Side-chain swaps in an antibody Fv modelled against PilT

An arginine set among aspartates marks one side of the binding site on the twitching motility protein PilT from Actinomycetota, whose sequence here may represent a single domain. No experiment underlies this account: all structures and binding effects are predicted by computation.

Target sequence: MSLVLDAGALLAIDRRDRQVGAILRVAQQERIAVRTSPAAVAQVWRHGARQAQLAKILAGVAAPPLDLETGRRLGALLGVAGGSDVVDAHVASLARADDRVLTSDPDDLRDLLDALAVEADVVRV

Starting Fv: VH: QVQLQQPGTELVKPGASVKLSCKASGYDIEEYAQHWVKQRPGQGLEWIGHIYALFGIINYNEKFKRMATLTVDKSSSTAYMQLSSLTSEDSAVYYCARFILSRERRDDYWGQGTSVTVSS VL: EIQMTQTTSSLSASLGDRVTISCRASQDISKYVNWYQQKPDGTVKLLIYYASNLQSGVPSRFSGSGSGTDYSLTISNLEQEDIATYFCQQSYKRPLTFGGGTKLEIK

Predicted starting complex, target first:
């Protein structure tokens, strides 16, 4: 089991949300891997000096690249699912069975996970 | 046009294995999830599992996890399901299918099914 | 796992009738229910997805409704080609599960 964060979850970290903070504290204690999309980071990151909490958390988060091969896979997924949100597609594609996806948009993430046929928990934040 | 082609029948002895094929045409087989479904005579449908090769995703119904193995061969555009240690309870029609389970569902393609008979 | 129950295993009706086939889930499935038609030759076809959405190419005499645990498929103005077995199927959680089916016969 690992955690996958979308942009909404990253924004919640930036705002020091108590629910997300508690989840991440437990993940650190249990050595649970945390992943996000570099594109989701780009949606939230503006001024590092004003985003110290997000910077601290991101130091321990894996961010697999959105390279050309990944771009082709995400395009195929979006074609199947009927969507256009590349960032949500990348986030969903990082999830595996029994993972938790932290998101502010659980319905859209669920649709992508269903298209991937992946059984992951979608947690609203 | 999308088609899924399955052999009509397979005759297998108890305790043996069988490898069922599902040849996909009209699309790149790795770009879609391939599902397998069992139907015993006169009974309902049971989901066995699926494989989404482009993403390296394979999931099984726990009931079938010890006997079923799903693979995809992109070069022959064929999905395979190997069933092992067969008993008479495994006599059934086995469907392959391509379908999407989201609220925005757009796919529904089924093979005609392979009738597997397990007899001594 | 989530059980899908179709209490009516067979149903007999006349051409032109309206019939309703019920399906109950063992828990709330938030409209993640699909309806399939299986013709006597074994051909399987999706009719309705997400409780009420009509699949492309399916006649409008088919409709779906429901929420929570209780769902139904309605077929209005029955035609000869509607002789089939109808299955509900939940896609809320894995493993995917189907109802036992309702066989429709036309008098």
């Amino acid at each position: 089991m690992s955690l996958v964060l979308d942009a909404g979850a990253l924004l919640a970290i930036d705002r020091r949300d108590r629910q997300v903070g508690a989840i991440l504290r437990v993940a650190q204690q249990e050595r649970i891997a945390v992943r996000t999309s570099p594109a989701a980071v780009a949606q939230v990151w503006r001024h590092g000096a004003r985003q110290a909490q997000l910077a601290k958390i991101l130091a321990g988060v894996a961010a697999p690249p959105l390279d050309l091969e990944t771009g082709r896979r995400l395009g195929a997924l979006l074609g199947v699912a009927g969507g256009s949100d590349v960032v949500d597609a990348h986030v969903a594609s990082l999830a595996r069975a029994d993972d938790r996806v932290l998101t502010s948009d659980p319905d859209d993430l669920r649709d992508l996970l269903d298209a991937l046929a992946v059984e992951a928990d979608v947690v609203r934040v | 046009q999308v088609q899924l082609q399955q052999p009509g029948t397979e005759l297998v002895k108890p305790g043996a294995s069988v490898k069922l094929s599902c040849k996909a045409s009209g699309y790149d087989i790795e770009e879609y999830a391939q599902h397998w479904v069992k139907q015993r005579p006169g009974q309902g449908l049971e989901w066995i599992g699926h494989i989404y090769a482009l993403f390296g995703i394979i999931n099984y119904n726990e009931k079938f996890k010890r006997m079923a193995t799903l693979t995809v061969d992109k070069s022959s555009s064929t999905a395979y399901m190997q069933l092992s240690s067969l008993t008479s309870e495994d006599s059934a029609v086995y469907y392959c299918a391509r379908f999407i389970l989201s609220r925005e569902r757009r796919d529904d393609y089924w093979g005609q099914g392979t009738s597997v008979t397990v007899s001594s | 796992e989530i059980q899908m129950t179709q209490t009516t295993s067979s149903l007999s009706a006349s051409l032109g009738d309206r019939v309703t086939i019920s399906c109950r889930a063992s828990q709330d499935i938030s409209k993640y229910v699909n309806w399939y038609q299986q013709k006597p030759d074994g051909t399987v076809k999706l009719l309705i997805y997400y409780a009420s959405n009509l699949q492309s190419g399916v006649p409008s005499r088919f409709s779906g409704s429901g929420s929570g645990t209780d769902y139904s498929l309605t077929i209005s103005n029955l035609e000869q080609e509607d002789i089939a077995t109808y299955f509900c199927q939940q896609s809320y959680k894995r493993p995917l599960t189907f109802g036992g089916g309702t066989k429709l016969e036309i008098k």

Antibody residues carry the prefix H: (heavy) or L: (light) and are numbered sequentially along each chain; unprefixed residues are the target's. Initially, the light chain meets Arg110, and CDR-H3 reaches nearby Asp107 and Asp111. CDR-H2 covers a largely nonpolar patch around Leu77 and Leu116 and the loop at Ala117, while CDR-H1 rests against Ala76 and Val80. Each mutant is built on and compared with the current lead, at first the starting Fv.

The mutant H:p.Arg103Met is predicted to be severely damaging. This CDR-H3 arginine lies against Asp107 and forms salt bridges with it and Asp111. Methionine keeps a long, flexible chain but has no charge, and the mutant cannot be placed reliably on the target. The acidic surface apparently needs a positive partner here.

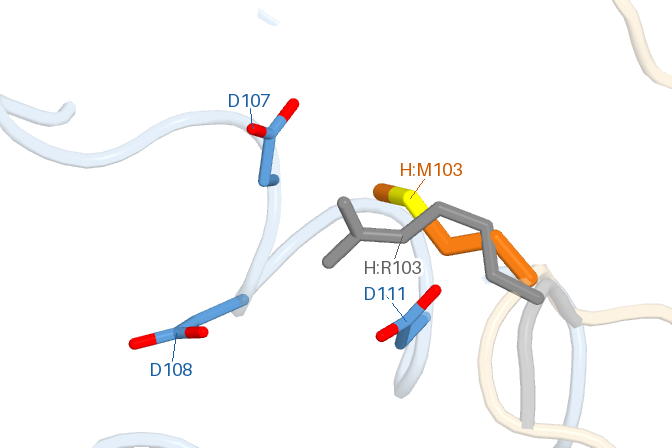
H:p.Arg103Met beside Asp107, Asp108 and Asp111, with the old side chain gray, the new one orange and target residues blue, as in all close-ups. These views use one predicted model apiece and draw its polar contacts as dashes; only those that persist from model to model count as bonds in the text.

With H:p.Leu54Asp/p.Ile57Trp, the modelled interaction gets much weaker. In CDR-H2, H:Leu54 rests on Arg73 and hydrogen-bonds to it through the backbone, while H:Ile57 covers Leu116 and Val118. No dependable binding mode emerges. Aspartate might pair with arginine but sacrifices nonpolar contact, and tryptophan may crowd its neighbours; either swap could be responsible.

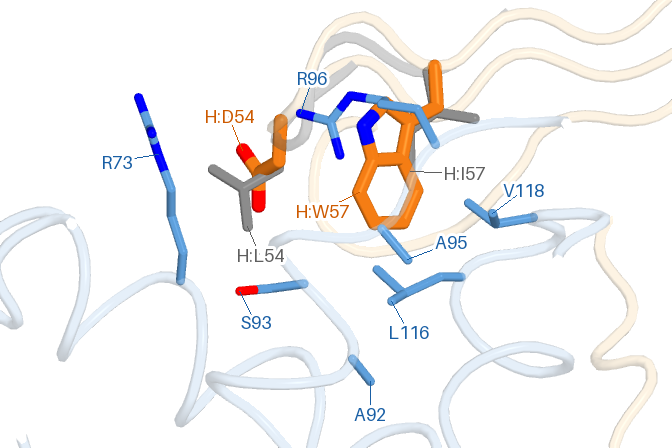
H:p.Leu54Asp/p.Ile57Trp laid onto the earlier design's pose, near Arg73, Ser93, Arg96, Leu116 and Val118.

H:p.Ile100Arg/L:p.Ser91Asn is also predicted to be highly damaging. H:Ile100 of CDR-H3 sits against Val80 and Ala115, and L:Ser91 of CDR-L3 makes a backbone hydrogen bond to Arg110. The mutant's position is uncertain. Forcing a charge onto nonpolar side chains is a plausible cause, although the light-chain swap may contribute.

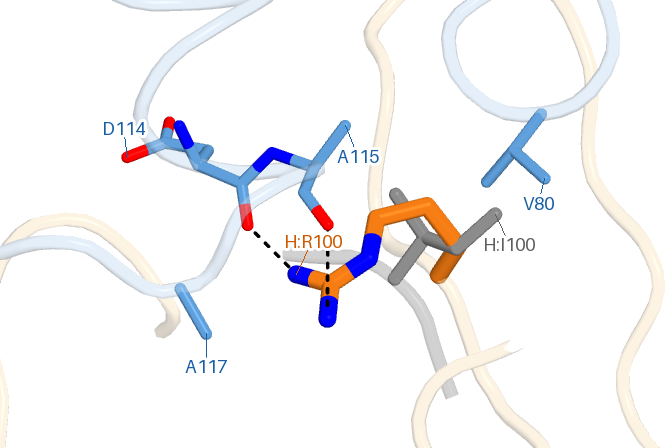
H:p.Ile100Arg with Val80, Asp114, Ala115 and Ala117.

H:p.Leu101Phe/p.Ser102Asn is predicted to be tolerated, with essentially no change. In CDR-H3, phenylalanine only grazes Asp114, as leucine does. Where serine brushes Asp111 and Asp114, asparagine lies against Asp111 and hydrogen-bonds to the backbones of Ala81 and Asp111. H:Arg103 adds a backbone hydrogen bond to Asp111, and H:Arg105 reaches Ala81. These extra contacts bring no evident benefit, and the swaps are not kept.

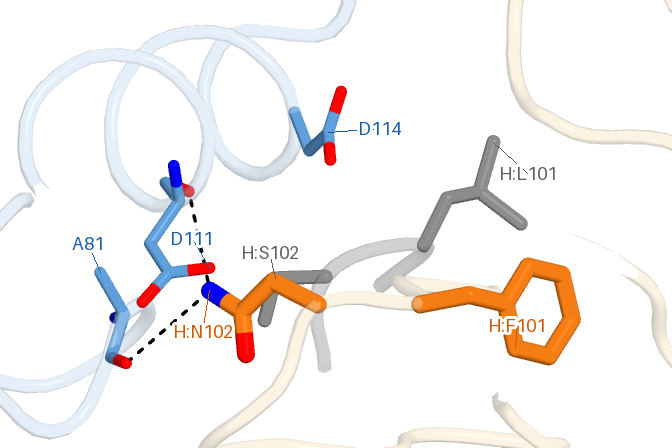
H:p.Leu101Phe/p.Ser102Asn alongside Ala81, Asp111 and Asp114.

H:p.Leu54Ile makes the modelled interaction far weaker. The contact of leucine with Arg73 gives way to an uncertain arrangement of the complex. Since the two side chains are isomers, shape is the likely issue: isoleucine branches next to the backbone and may disturb the loop and its hydrogen bond to Arg73.

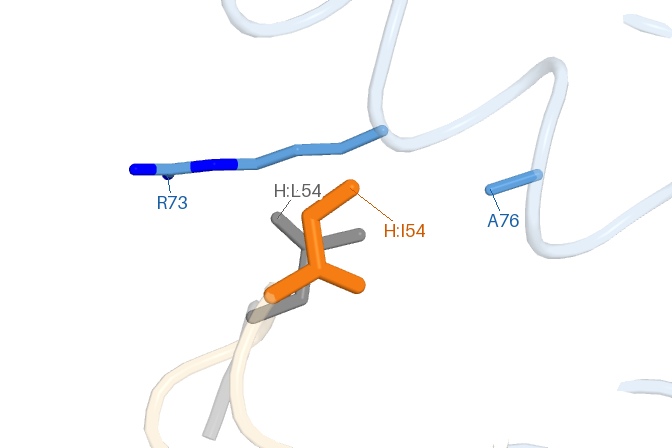
H:p.Leu54Ile next to Arg73 and Ala76.

For H:p.Leu54Ile/p.Ser102Gly, the prediction is again heavily damaging. Glycine removes the side chain that skims Asp111 and Asp114, and no trustworthy placement is found. The isoleucine swap already does this alone, so little can be concluded about glycine except that it offers no rescue.

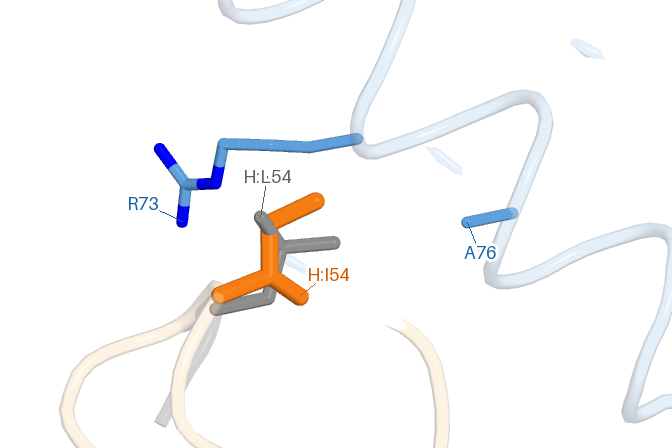
The H:p.Leu54Ile swap of this mutant, with Arg73 and Ala76.

The modelled interaction weakens sharply with H:p.His50Phe/p.Glu104Gln. H:His50 of CDR-H2 touches Ala117 and hydrogen-bonds to its backbone, whereas H:Glu104 of CDR-H3 has no lasting target contact. The mutant finds no well-defined position. Phenylalanine's larger, nonpolar ring may fit poorly beside the target backbone, but its effect cannot be separated from that of glutamine.

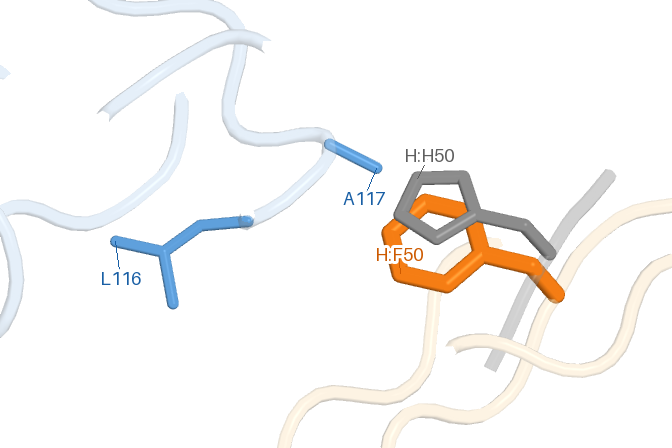
H:p.His50Phe near Leu116 and Ala117.

H:p.Ser102Ala leaves the modelled interaction about the same. Alanine, like serine, makes only glancing contact with Asp111 and Asp114, suggesting that the hydroxyl contributes little. The current lead keeps its serine.

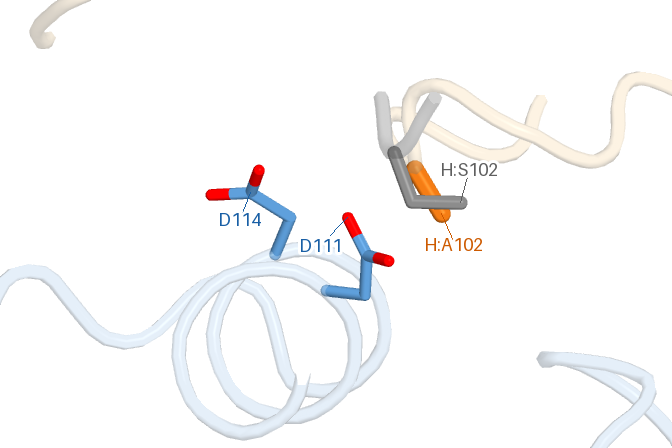
H:p.Ser102Ala facing Asp111 and Asp114.

Combining H:p.Phe55Leu/p.Ser102Gly is predicted to be very damaging. H:Phe55 of CDR-H2 nestles among Arg73, Leu77, Ser93 and Leu116, with a backbone hydrogen bond to Arg96. The resulting complex is poorly determined. Leucine may underfill this hollow, although glycine could also loosen CDR-H3, and neither swap is examined alone.

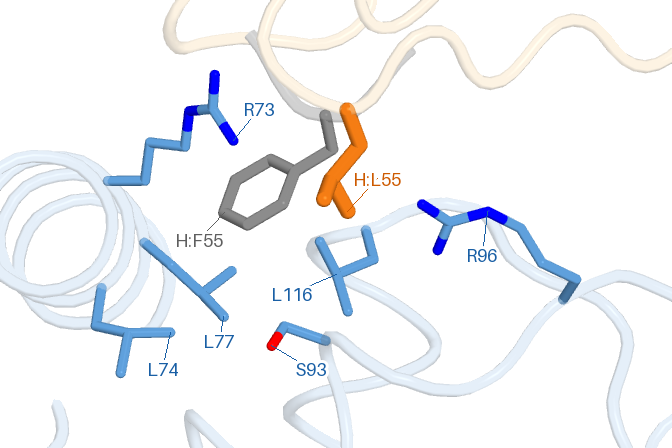
H:p.Phe55Leu laid onto the earlier design's pose, among Arg73, Leu74, Leu77, Ser93, Arg96 and Leu116.

Under L:p.Tyr32Gly, the modelled interaction becomes much weaker. This CDR-L1 tyrosine lies against Arg110, and an aromatic ring is a good partner for arginine's flat, charged end. Glycine offers no such surface and adds flexibility, which may explain why the Fv no longer settles convincingly.

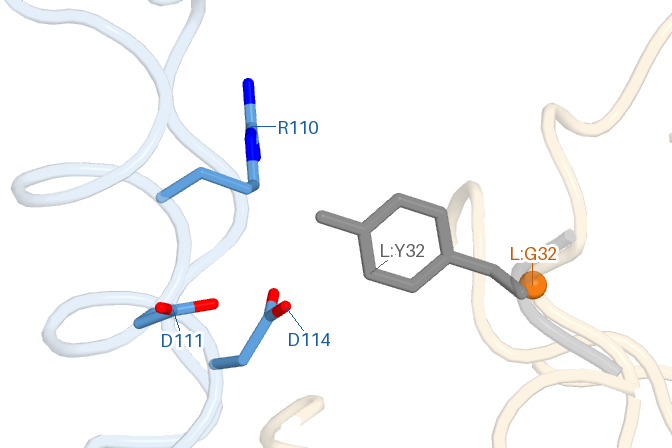
L:p.Tyr32Gly with Arg110, Asp111 and Asp114.

H:p.Phe55Tyr is predicted to be strongly damaging. The swap only adds a hydroxyl to the ring lodged by Leu77 and Leu116, yet no reliable complex results. A polar tip may be hard to accommodate in these mostly nonpolar surroundings.

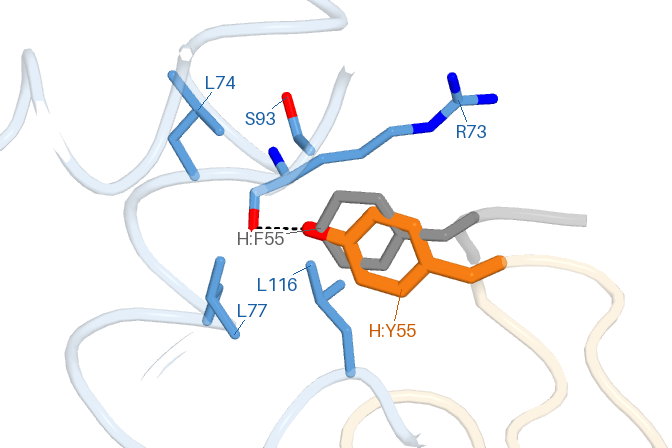
H:p.Phe55Tyr amid Arg73, Leu74, Leu77, Ser93 and Leu116.

The swap H:p.Ser102Tyr greatly weakens the modelled interaction. Serine's light touch on Asp111 and Asp114 is replaced by no clear binding mode. Since alanine is tolerated here, as is asparagine in its paired mutant, the likely problem is too little room for an aromatic ring.

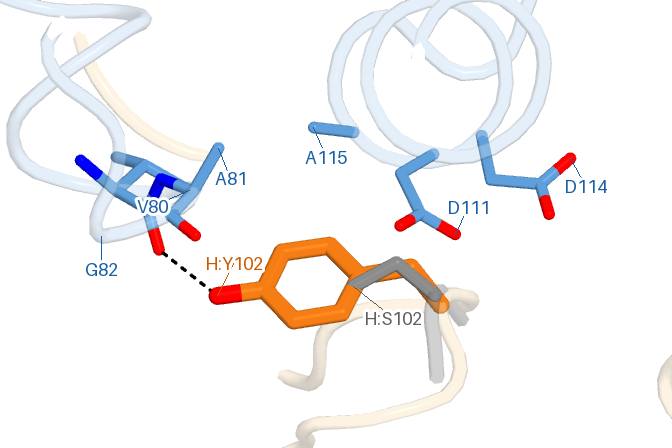
H:p.Ser102Tyr near Val80, Ala81, Gly82, Asp111, Asp114 and Ala115.

H:p.Ala33Ile is predicted to be highly advantageous. This CDR-H1 alanine has no persistent target contact, but isoleucine reaches Ala117, plausibly filling a gap with nonpolar surface. H:Leu101 now rests on Asp114, and L:Arg94 hydrogen-bonds to the Ala117 backbone. Meanwhile, H:Phe55 leaves Ser93, H:Ile57 leaves Val118, and H:His50 loses its hydrogen bond, so that bond appears dispensable in this setting. The mutant becomes the current lead.

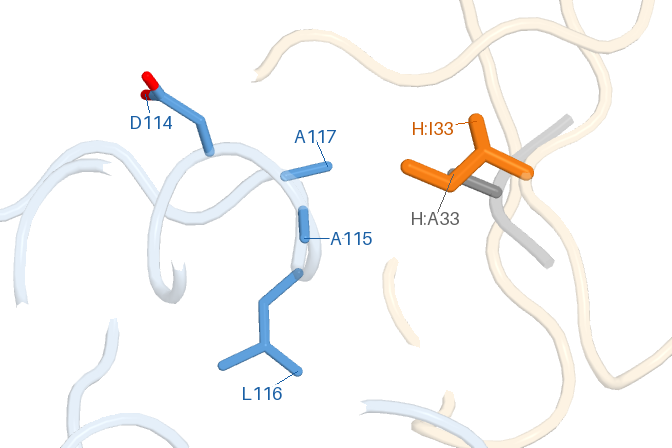
H:p.Ala33Ile beside Asp114, Ala115, Leu116 and Ala117.

Adding H:p.Phe55Trp/p.Glu104Lys makes the modelled interaction stronger. Tryptophan retains the contacts of phenylalanine with Arg73, Leu77 and Leu116 and extends to Leu74 and Ser93, suggesting that shape and polarity, more than bulk, hinder tyrosine. Lysine replaces an unengaged glutamate, lies along Asp111 and forms salt bridges with Asp108 and Asp111, while H:Ser102 loses contact with Asp111. Fuller packing and complementary charge could both help, but their shares are unknown. Both swaps are kept.

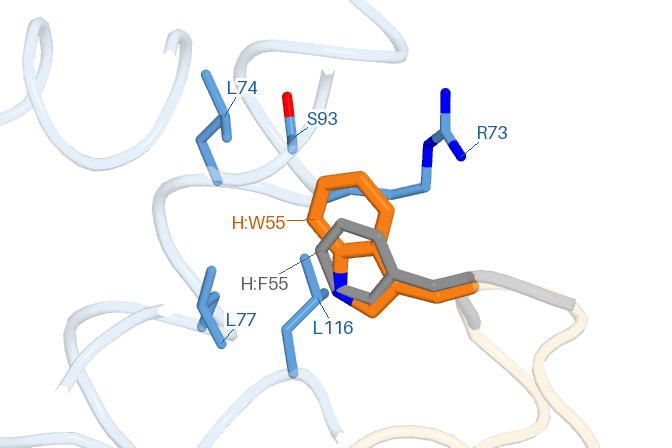
H:p.Phe55Trp among Arg73, Leu74, Leu77, Ser93 and Leu116.

The best design overall is therefore H:p.Ala33Ile/p.Phe55Trp/p.Glu104Lys, predicted to interact far more strongly than the starting Fv, with a confidently modelled interface.

Final Fv: VH: QVQLQQPGTELVKPGASVKLSCKASGYDIEEYIQHWVKQRPGQGLEWIGHIYALWGIINYNEKFKRMATLTVDKSSSTAYMQLSSLTSEDSAVYYCARFILSRKRRDDYWGQGTSVTVSS VL: EIQMTQTTSSLSASLGDRVTISCRASQDISKYVNWYQQKPDGTVKLLIYYASNLQSGVPSRFSGSGSGTDYSLTISNLEQEDIATYFCQQSYKRPLTFGGGTKLEIK

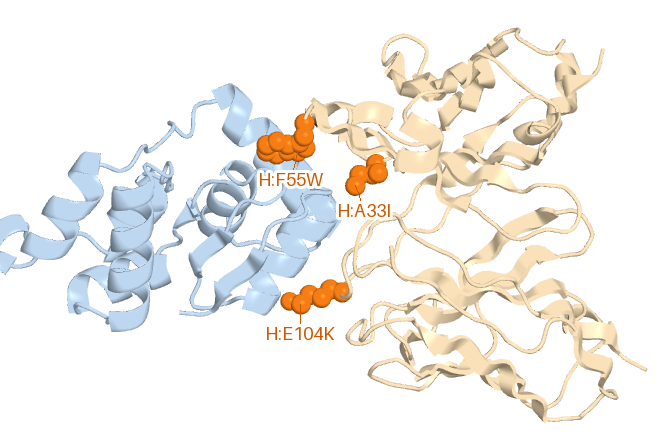
The final complex, with the target pale blue, the Fv pale orange and side chains that differ from the start as orange spheres.

Against this target, the predictions favor positive side chains at H:103 and probably H:104, facing the aspartates around Asp111, and a ring such as L:Tyr32 against Arg110. They favor tryptophan or phenylalanine at H:55 in the Leu77 and Leu116 hollow, and leucine at H:54 beside Arg73. Isoleucine is preferred to alanine at H:33, although its direct contact with Ala117 is not evident in the final model. H:His50, H:Ile57 and H:Ile100 seem worth retaining, on the weaker evidence of paired swaps. The predictions argue against methionine at H:103, isoleucine at H:54, tyrosine at H:55 or H:102, and removing the ring at L:32.